Researcher: Which surface does this nanobody cover on its target, a helix-turn-helix transcriptional regulator from Paenibacillaceae?

The target sequence is MNQEVIIFGQVIQRLRKVKNMTQEKLSETANLERTFISYLENGHKVPSLITVFQLANGLGIEASSLIKMVEDEIKRSRKR

The starting nanobody is EVQLVESGGGLVQAGGSLRLSCVASGIIDEDSMMAWYRQPPGNERDWVATIWSSYTDLADSVKGRFTVSRDNAKNTLYLQMNSLEPEDTATYYCWDDEREIWGQGTLVTVSS

The two are predicted to dock like this:
Amino acid sequence: MNQEVIIFGQVIQRLRKVKNMTQEKLSETANLERTFISYLENGHKVPSLITVFQLANGLGIEASSLIKMVEDEIKRSRKR
Amino acid sequence: EVQLVESGGGLVQAGGSLRLSCVASGIIDEDSMMAWYRQPPGNERDWVATIWSSYTDLADSVKGRFTVSRDNAKNTLYLQMNSLEPEDTATYYCWDDEREIWGQGTLVTVSS
Repeated sequence: MNQEVIIFGQVIQRLRKVKNMTQEKLSETANLERTFISYLENGHKVPSLITVFQLANGLGIEASSLIKMVEDEIKRSRKR
Repeated sequence: EVQLVESGGGLVQAGGSLRLSCVASGIIDEDSMMAWYRQPPGNERDWVATIWSSYTDLADSVKGRFTVSRDNAKNTLYLQMNSLEPEDTATYYCWDDEREIWGQGTLVTVSS
């Protein structure tokens, strides 16, 4: 199981939930299938670069900010 | 056990400013996600602002008027509210995402 993929999915889920967004709502704003979002959040799919941009746009944040948050969370997980 | 306590609410005239504080009673991870929500009278709790590490985000309805910040040395999350409008009247809640806990809320009333 790729740690980066798992943490990416967790970051997406947390950002979505904090904004009171359902997976269905994010699928609409990101122009992605809801089941695909579910797979991404659970770490079952590796996102493409394009998918990362779609998710960032759907969440209303910059893609660079999204990646920075993922990078920071990876660093936090390693400080155990 | 960590508890969150909001303070700084009150009655203010439209156009005024308030600063809300949310103090944690225990150690909070300084890069963790925290957020502000508000619940207008008779309505659902709405997202207002998020801070995660150095990233901040605000709801469209408050951009340019509100600012979210954090002082990790004091375990305190802040919401600076400027140019307040009657529509900002609500109970404001602090949220810690990692622990999934809410504060008890602080009431902000903005009079016209």

Modeller: It covers a mostly helical face, where the target's Val11, Leu15, Val18, Ile61 and Met69 offer nonpolar surface among the charged Arg14, Lys19, Asp72, Glu73 and Arg76. Numbering runs sequentially along each chain, without an antibody scheme. All structures, gains, losses and ties here are computed estimates, not measurements.

Researcher: What does p.Asp29Asn do in the nanobody's CDR1, where Asp29 forms a salt bridge with the target's Arg76?

Modeller: It is predicted to be deleterious. Asn29 makes no lasting contact with the target, probably because an amide offers arginine no opposite charge. Asp29 stays.

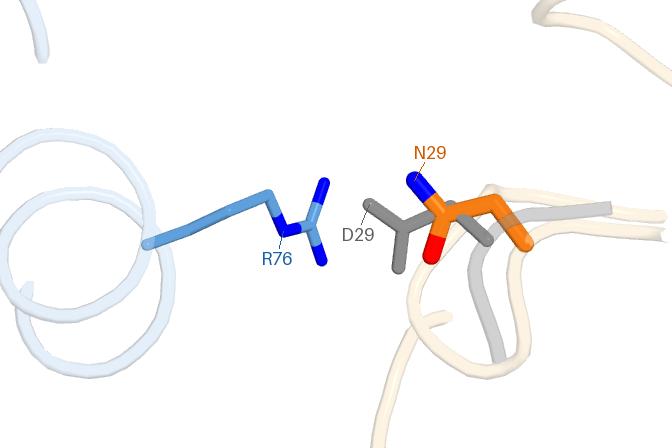
The p.Asp29Asn replacement near Arg76, with the old side chain gray, the new one orange and the target's residue blue. Only one of the repeated predictions is pictured each time, with dashes for its possible hydrogen bonds; only those that persist from model to model count as bonds in the text.

Researcher: And p.Arg99Lys in CDR3? Arg99 has no persistent partner on the target.

Modeller: The prediction is neutral. Lys99 finds no partner either, so exchanging positive residues here seems to matter little. Arg99 is retained.

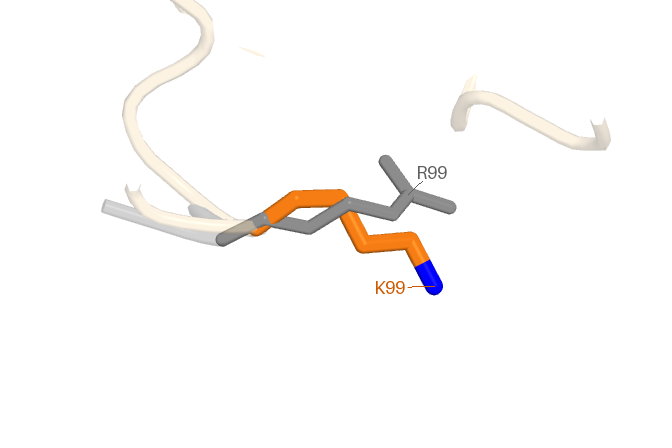
The p.Arg99Lys replacement, with no target residue near enough to draw.

Researcher: Met33 in CDR1 lies against the target's Arg14, Leu15 and Val18. How does p.Met33Leu fare?

Modeller: It comes out ahead in the prediction and becomes the best design so far. Leu33 touches only Arg14, so the contacts don't explain the gain. A less flexible hydrophobic side chain may be easier to settle here.

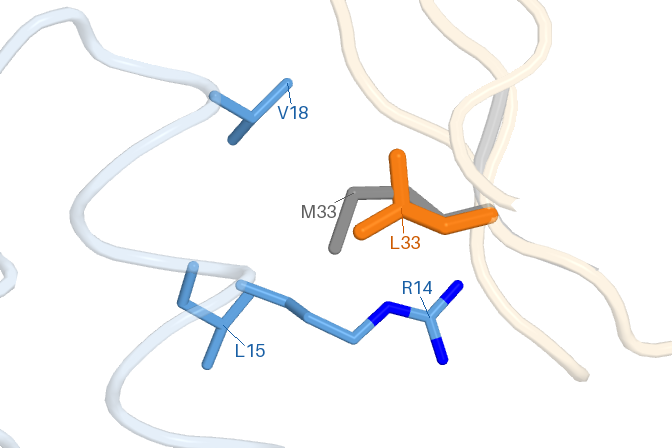
The p.Met33Leu replacement beside the target's Arg14, Leu15 and Val18.

Researcher: With Leu33 in place, what about p.Asp97Asn? Asp97 in CDR3 forms a salt bridge with the target's Arg14.

Modeller: The calculation strongly disfavors it and cannot place the nanobody reliably. Asparagine is nearly the same size as aspartate, which points to the lost charge. Asp97 remains.

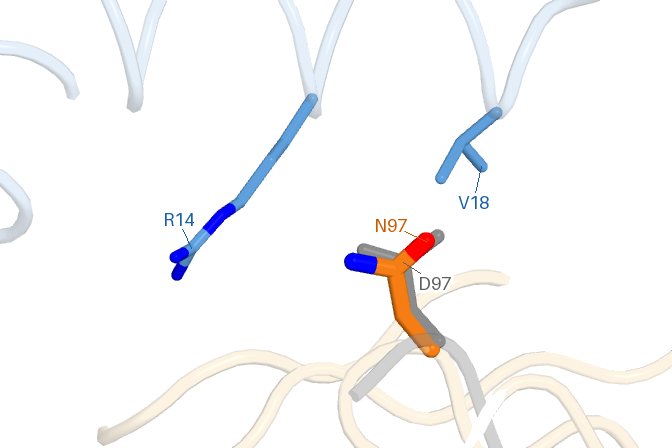
The p.Asp97Asn replacement with the target's Arg14 and Val18.

Researcher: What if p.Asp97Thr replaces that same partner of Arg14?

Modeller: This mutant falls far behind in the prediction and is dropped. Thr97 merely grazes the target's Val18. The nanobody's Leu33 gains contact with Val18, but that apparently cannot make up for the salt bridge.

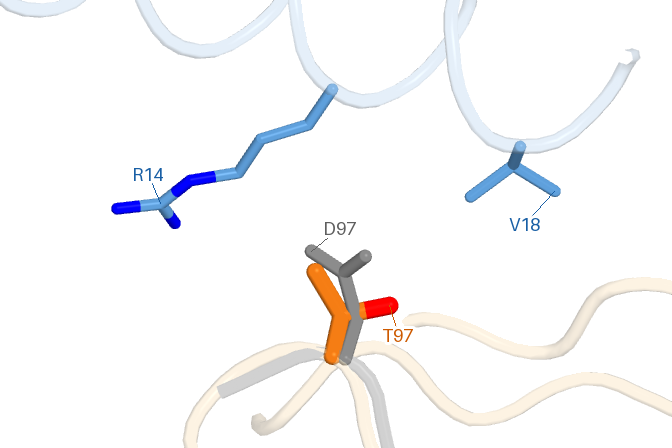
The p.Asp97Thr replacement with the target's Arg14 and Val18.

Researcher: Trp52 in CDR2 rests against the target's Val11, Arg14, Leu15, Met69 and Glu73, and hydrogen-bonds to Glu73. What happens with p.Trp52Phe?

Modeller: It is predicted to be highly deleterious, with no dependable binding arrangement. Phenylalanine is aromatic but smaller and lacks the indole NH, so it probably can neither span the patch nor supply that hydrogen bond. Trp52 stays.

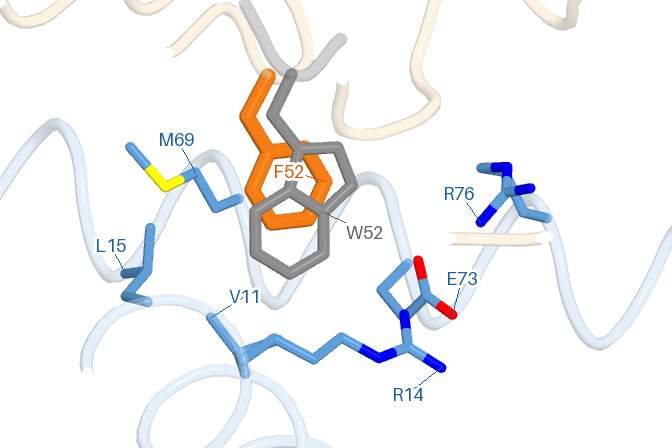
The p.Trp52Phe replacement among the target's Val11, Arg14, Leu15, Met69, Glu73 and Arg76.

Researcher: How about p.Ala35Met with p.Asp97Gln? Ala35 in CDR1 brushes the target's Val18, and Asp97 pairs with its Arg14.

Modeller: The pair is heavily disfavored by the calculation, and neither is kept. The nanobody's position becomes uncertain. Losing the charge at 97 could be enough, so Met35 cannot be judged separately.

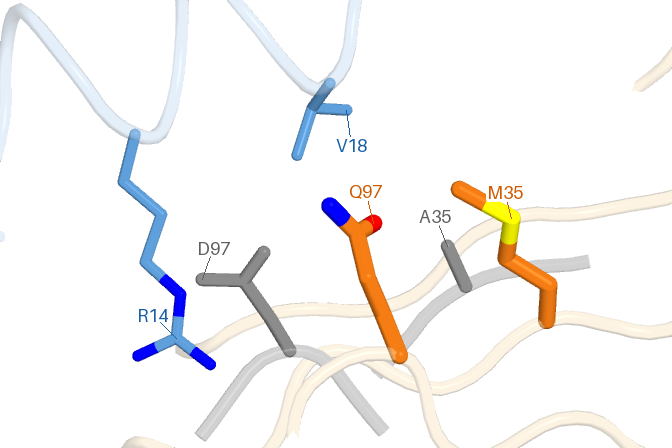
The p.Asp97Gln and p.Ala35Met replacements near the target's Arg14 and Val18.

Researcher: What about p.Tyr55Ile with p.Glu98Asp? Tyr55 in CDR2 covers the target's Ile61, Ser65 and Met69, while Glu98 in CDR3 forms salt bridges with its Arg76 and Arg80.

Modeller: This mutant comes out far ahead in the prediction, and both replacements enter the best design so far. Ile55 sits against the target's Ser65, Lys68 and Met69, Asp98 bridges its Arg14 and Arg76, and Leu33 gains contact with its Val18. Isoleucine may suit the helix surface, and the shorter acid may fit between the arginines, but this mutant alone cannot divide the credit.

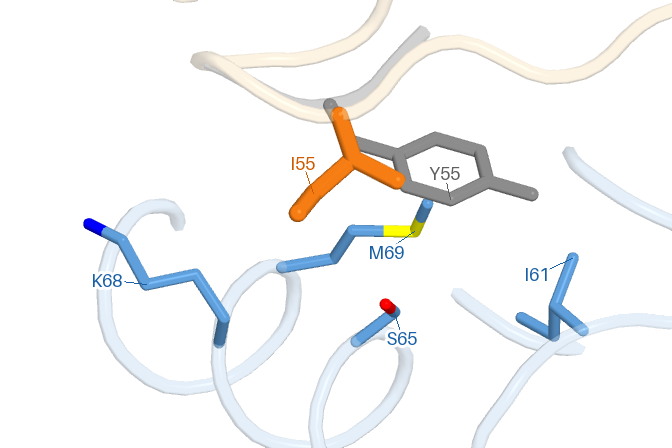
The p.Tyr55Ile replacement with the target's Ile61, Ser65, Lys68 and Met69.

Researcher: On that background, what does p.Trp52Ser do? Trp52 still spans the target's Val11, Arg14, Leu15, Met69 and Glu73.

Modeller: It is predicted to be severely deleterious and is discarded. No trustworthy complex emerges. Serine can donate a hydrogen bond, but is presumably too small to cover the nonpolar patch.

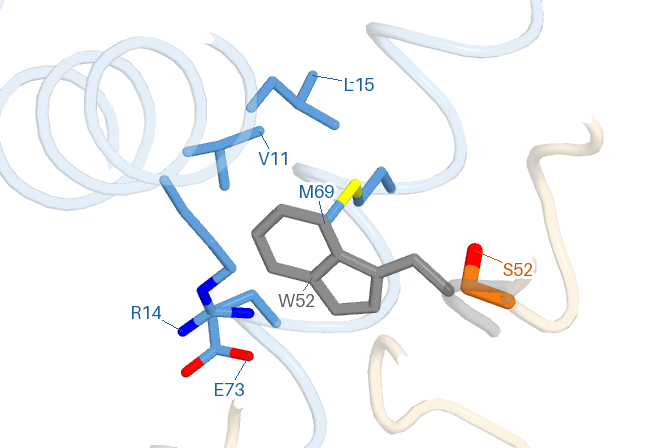
The p.Trp52Ser replacement facing the target's Val11, Arg14, Leu15, Met69 and Glu73.

Researcher: Glu100 in CDR3 makes no consistent contact with the target. What does p.Glu100Lys do?

Modeller: It is predicted to be beneficial, so Lys100 joins the best design so far. Its only notable neighbor on the target is Arg14, a like charge, so the contacts don't account for this. Relief of repulsion within the acidic CDR3 is one possibility.

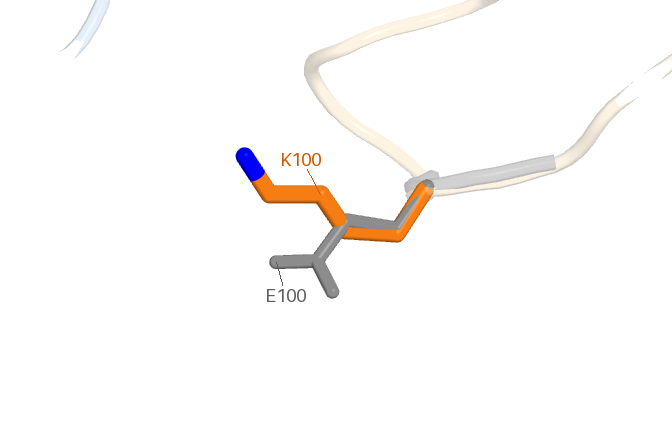
The p.Glu100Lys replacement, with no target residue close enough to show.

Researcher: What about the reversion p.Ile55Tyr? Ile55 touches the target's Ser65, Lys68 and Met69.

Modeller: It comes out behind in the prediction, so Ile55 stays. Tyr55 regains the target's Ile61 and loses Lys68, while the nanobody's Asp31 no longer lies near the target's like-charged Asp72. This isolates position 55 and suggests that the compact aliphatic side chain fits better than the ring. Asp98's share of the earlier gain remains unknown.

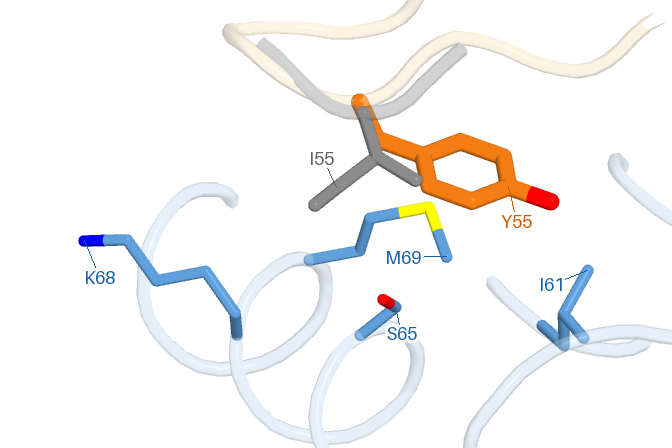
The p.Ile55Tyr replacement with the target's Ile61, Ser65, Lys68 and Met69.

Researcher: Ser53 in CDR2 touches the target's Asp72 and hydrogen-bonds to it. How does p.Ser53His compare?

Modeller: It is predicted to be neutral, and Ser53 is kept. His53 leans on Asp72 and hydrogen-bonds to the target's Glu73 instead. The nanobody's Asp29 loses its bridge to Arg76, but its Asp31 and Lys100 shed their like-charge encounters with Asp72 and Arg14. These changes may cancel.

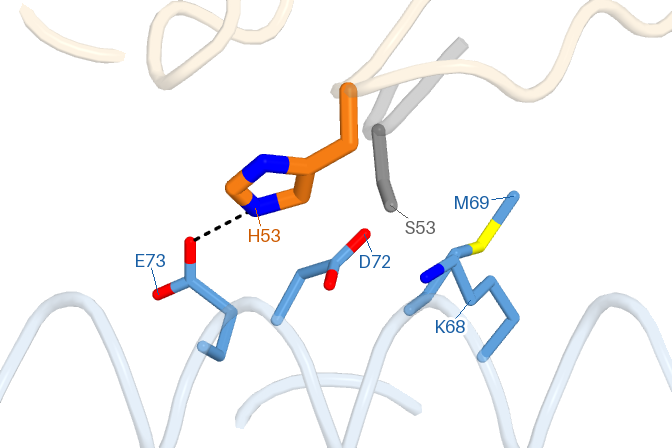
The p.Ser53His replacement beside the target's Lys68, Met69, Asp72 and Glu73.

Researcher: And p.Leu33Val with p.Ala35Pro in CDR1? Leu33 meets the target's Arg14 and Val18, and Ala35 lightly touches Val18.

Modeller: The calculation strongly disfavors this mutant and finds no reliable placement, so neither is adopted. Valine may be too short, or proline may disturb the nanobody's strand by removing a backbone NH; their effects cannot be separated.

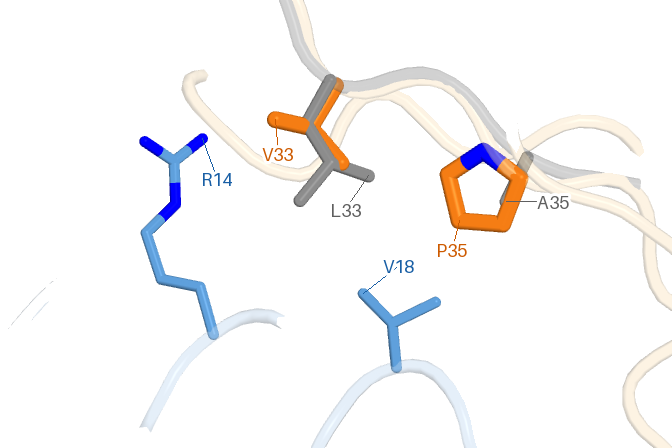
The p.Leu33Val and p.Ala35Pro mutant laid onto the earlier design's pose, with the target's Arg14 and Val18.

Researcher: What about p.Asp31Asn with p.Asp97Ser? Asp31 in CDR1 rests against the target's Arg76 near its Asp72, and Asp97 pairs with its Arg14.

Modeller: Together they are predicted to be deleterious and are left out. Asn31 only skims the target's Glu73 and Arg76, while Ser97 hydrogen-bonds to Arg14. The nanobody also loses Leu33's contact with Val18 and the backbone hydrogen bond from its Arg45 to the target's Asn20. A hydroxyl may only partly substitute for the acid at 97, though Asn31's role is unresolved.

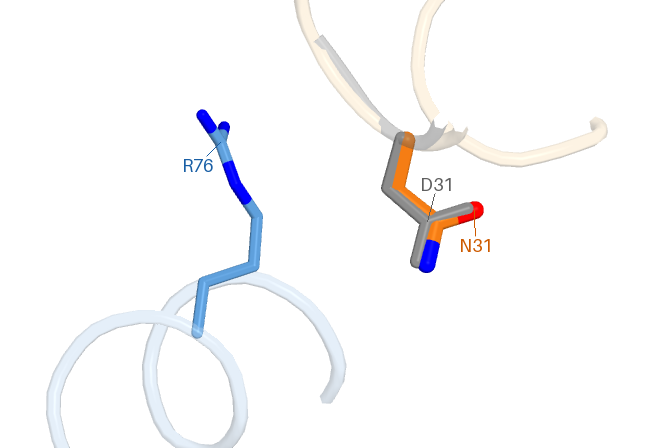
The p.Asp31Asn replacement beside the target's Arg76.

Researcher: How does p.Trp52Lys with p.Asp97Trp fare? Trp52 covers the target's patch around Leu15 and Met69, and Asp97 bridges to its Arg14.

Modeller: It lands far behind in the prediction and is set aside. Lys52 touches Met69 and forms a salt bridge with the target's Glu73, but approaches its positive Arg76 and abandons Val11, Arg14 and Leu15. Trp97 lies against the target's Arg14, Lys17 and Val18, and the nanobody's Asp98 loses its bridge to Arg14. The new contacts apparently cannot replace the old, and either replacement could be responsible.

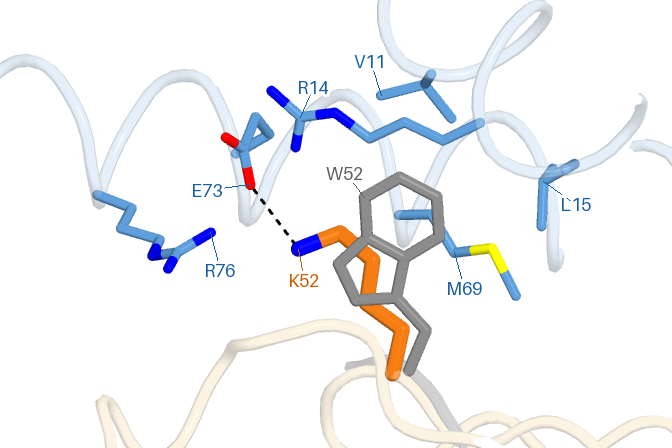
The p.Trp52Lys replacement among the target's Val11, Arg14, Leu15, Met69, Glu73 and Arg76.

Researcher: Asp98 forms salt bridges with the target's Arg14 and Arg76. What does p.Asp98Tyr do?

Modeller: It is strongly disfavored by the calculation, so Asp98 stays. Tyr98 touches both arginines and hydrogen-bonds to the target's Glu73, but offers no negative charge. Its bulk may also shift the nanobody, whose Asp31, Arg45 and Ile55 lose contacts with the target's Arg76, Asn20 and Lys68, respectively.

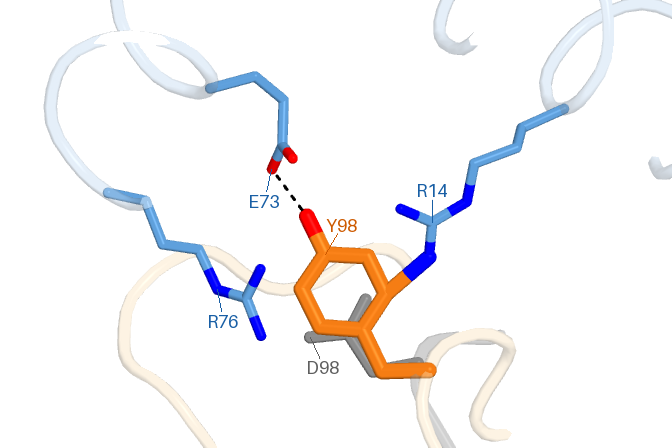
The p.Asp98Tyr replacement with the target's Arg14, Glu73 and Arg76.

Researcher: And p.Ile55Tyr with p.Asp97Phe? Ile55 meets the target's Ser65, Lys68 and Met69, and Asp97 pairs with its Arg14.

Modeller: The combination is predicted to be highly deleterious, and neither is kept. Tyr55 covers the target's Leu15, Ile61, Ser65 and Met69, and Phe97 its Arg14, Lys17 and Val18. The bridge to Arg76 passes from the nanobody's Asp29 to its Asp31. Tyr55 alone costs less, so removing Asp97 probably adds to the loss.

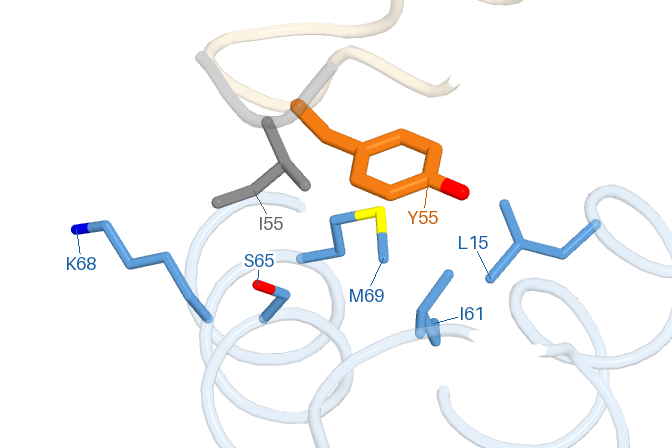
The p.Ile55Tyr replacement with the target's Leu15, Ile61, Ser65, Lys68 and Met69.

Researcher: Which design is best overall?

Modeller: The one carrying p.Met33Leu, p.Tyr55Ile, p.Glu98Asp and p.Glu100Lys. It comes out far ahead of the start in the prediction, with a confidently modelled interface.

Its sequence is EVQLVESGGGLVQAGGSLRLSCVASGIIDEDSLMAWYRQPPGNERDWVATIWSSITDLADSVKGRFTVSRDNAKNTLYLQMNSLEPEDTATYYCWDDDRKIWGQGTLVTVSS

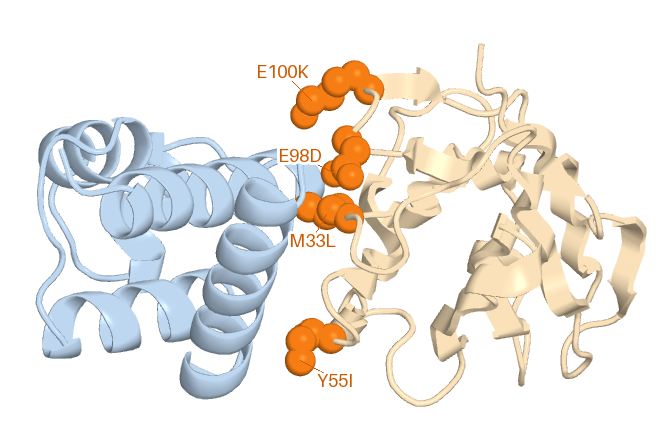
The final complex, with the target pale blue, the nanobody pale orange and side chains that differ from the start as orange spheres.

Researcher: What does this target want from a binder?

Modeller: The predictions favor a large aromatic hydrogen-bond donor, Trp52, over the target's Val11, Leu15, Met69 and Glu73, together with acids facing its arginines: Asp97 at Arg14, Asp29 at Arg76 and Asp98 between both. They prefer the aliphatic Leu33 beside the target's Arg14 and Val18, and Ile55 beside its Lys68 and Met69. Lys100 is favored for unclear reasons, while position 53 tolerates serine or histidine and 99 arginine or lysine. The nanobody's Tyr37, Arg45, Trp47 and Asp57 also engage the target's stretch from Val18 to Asn20, but are untested. The calculations argue against shrinking Trp52 or trading the acids at 29, 97 and 98 for uncharged residues, even large rings that make new contacts.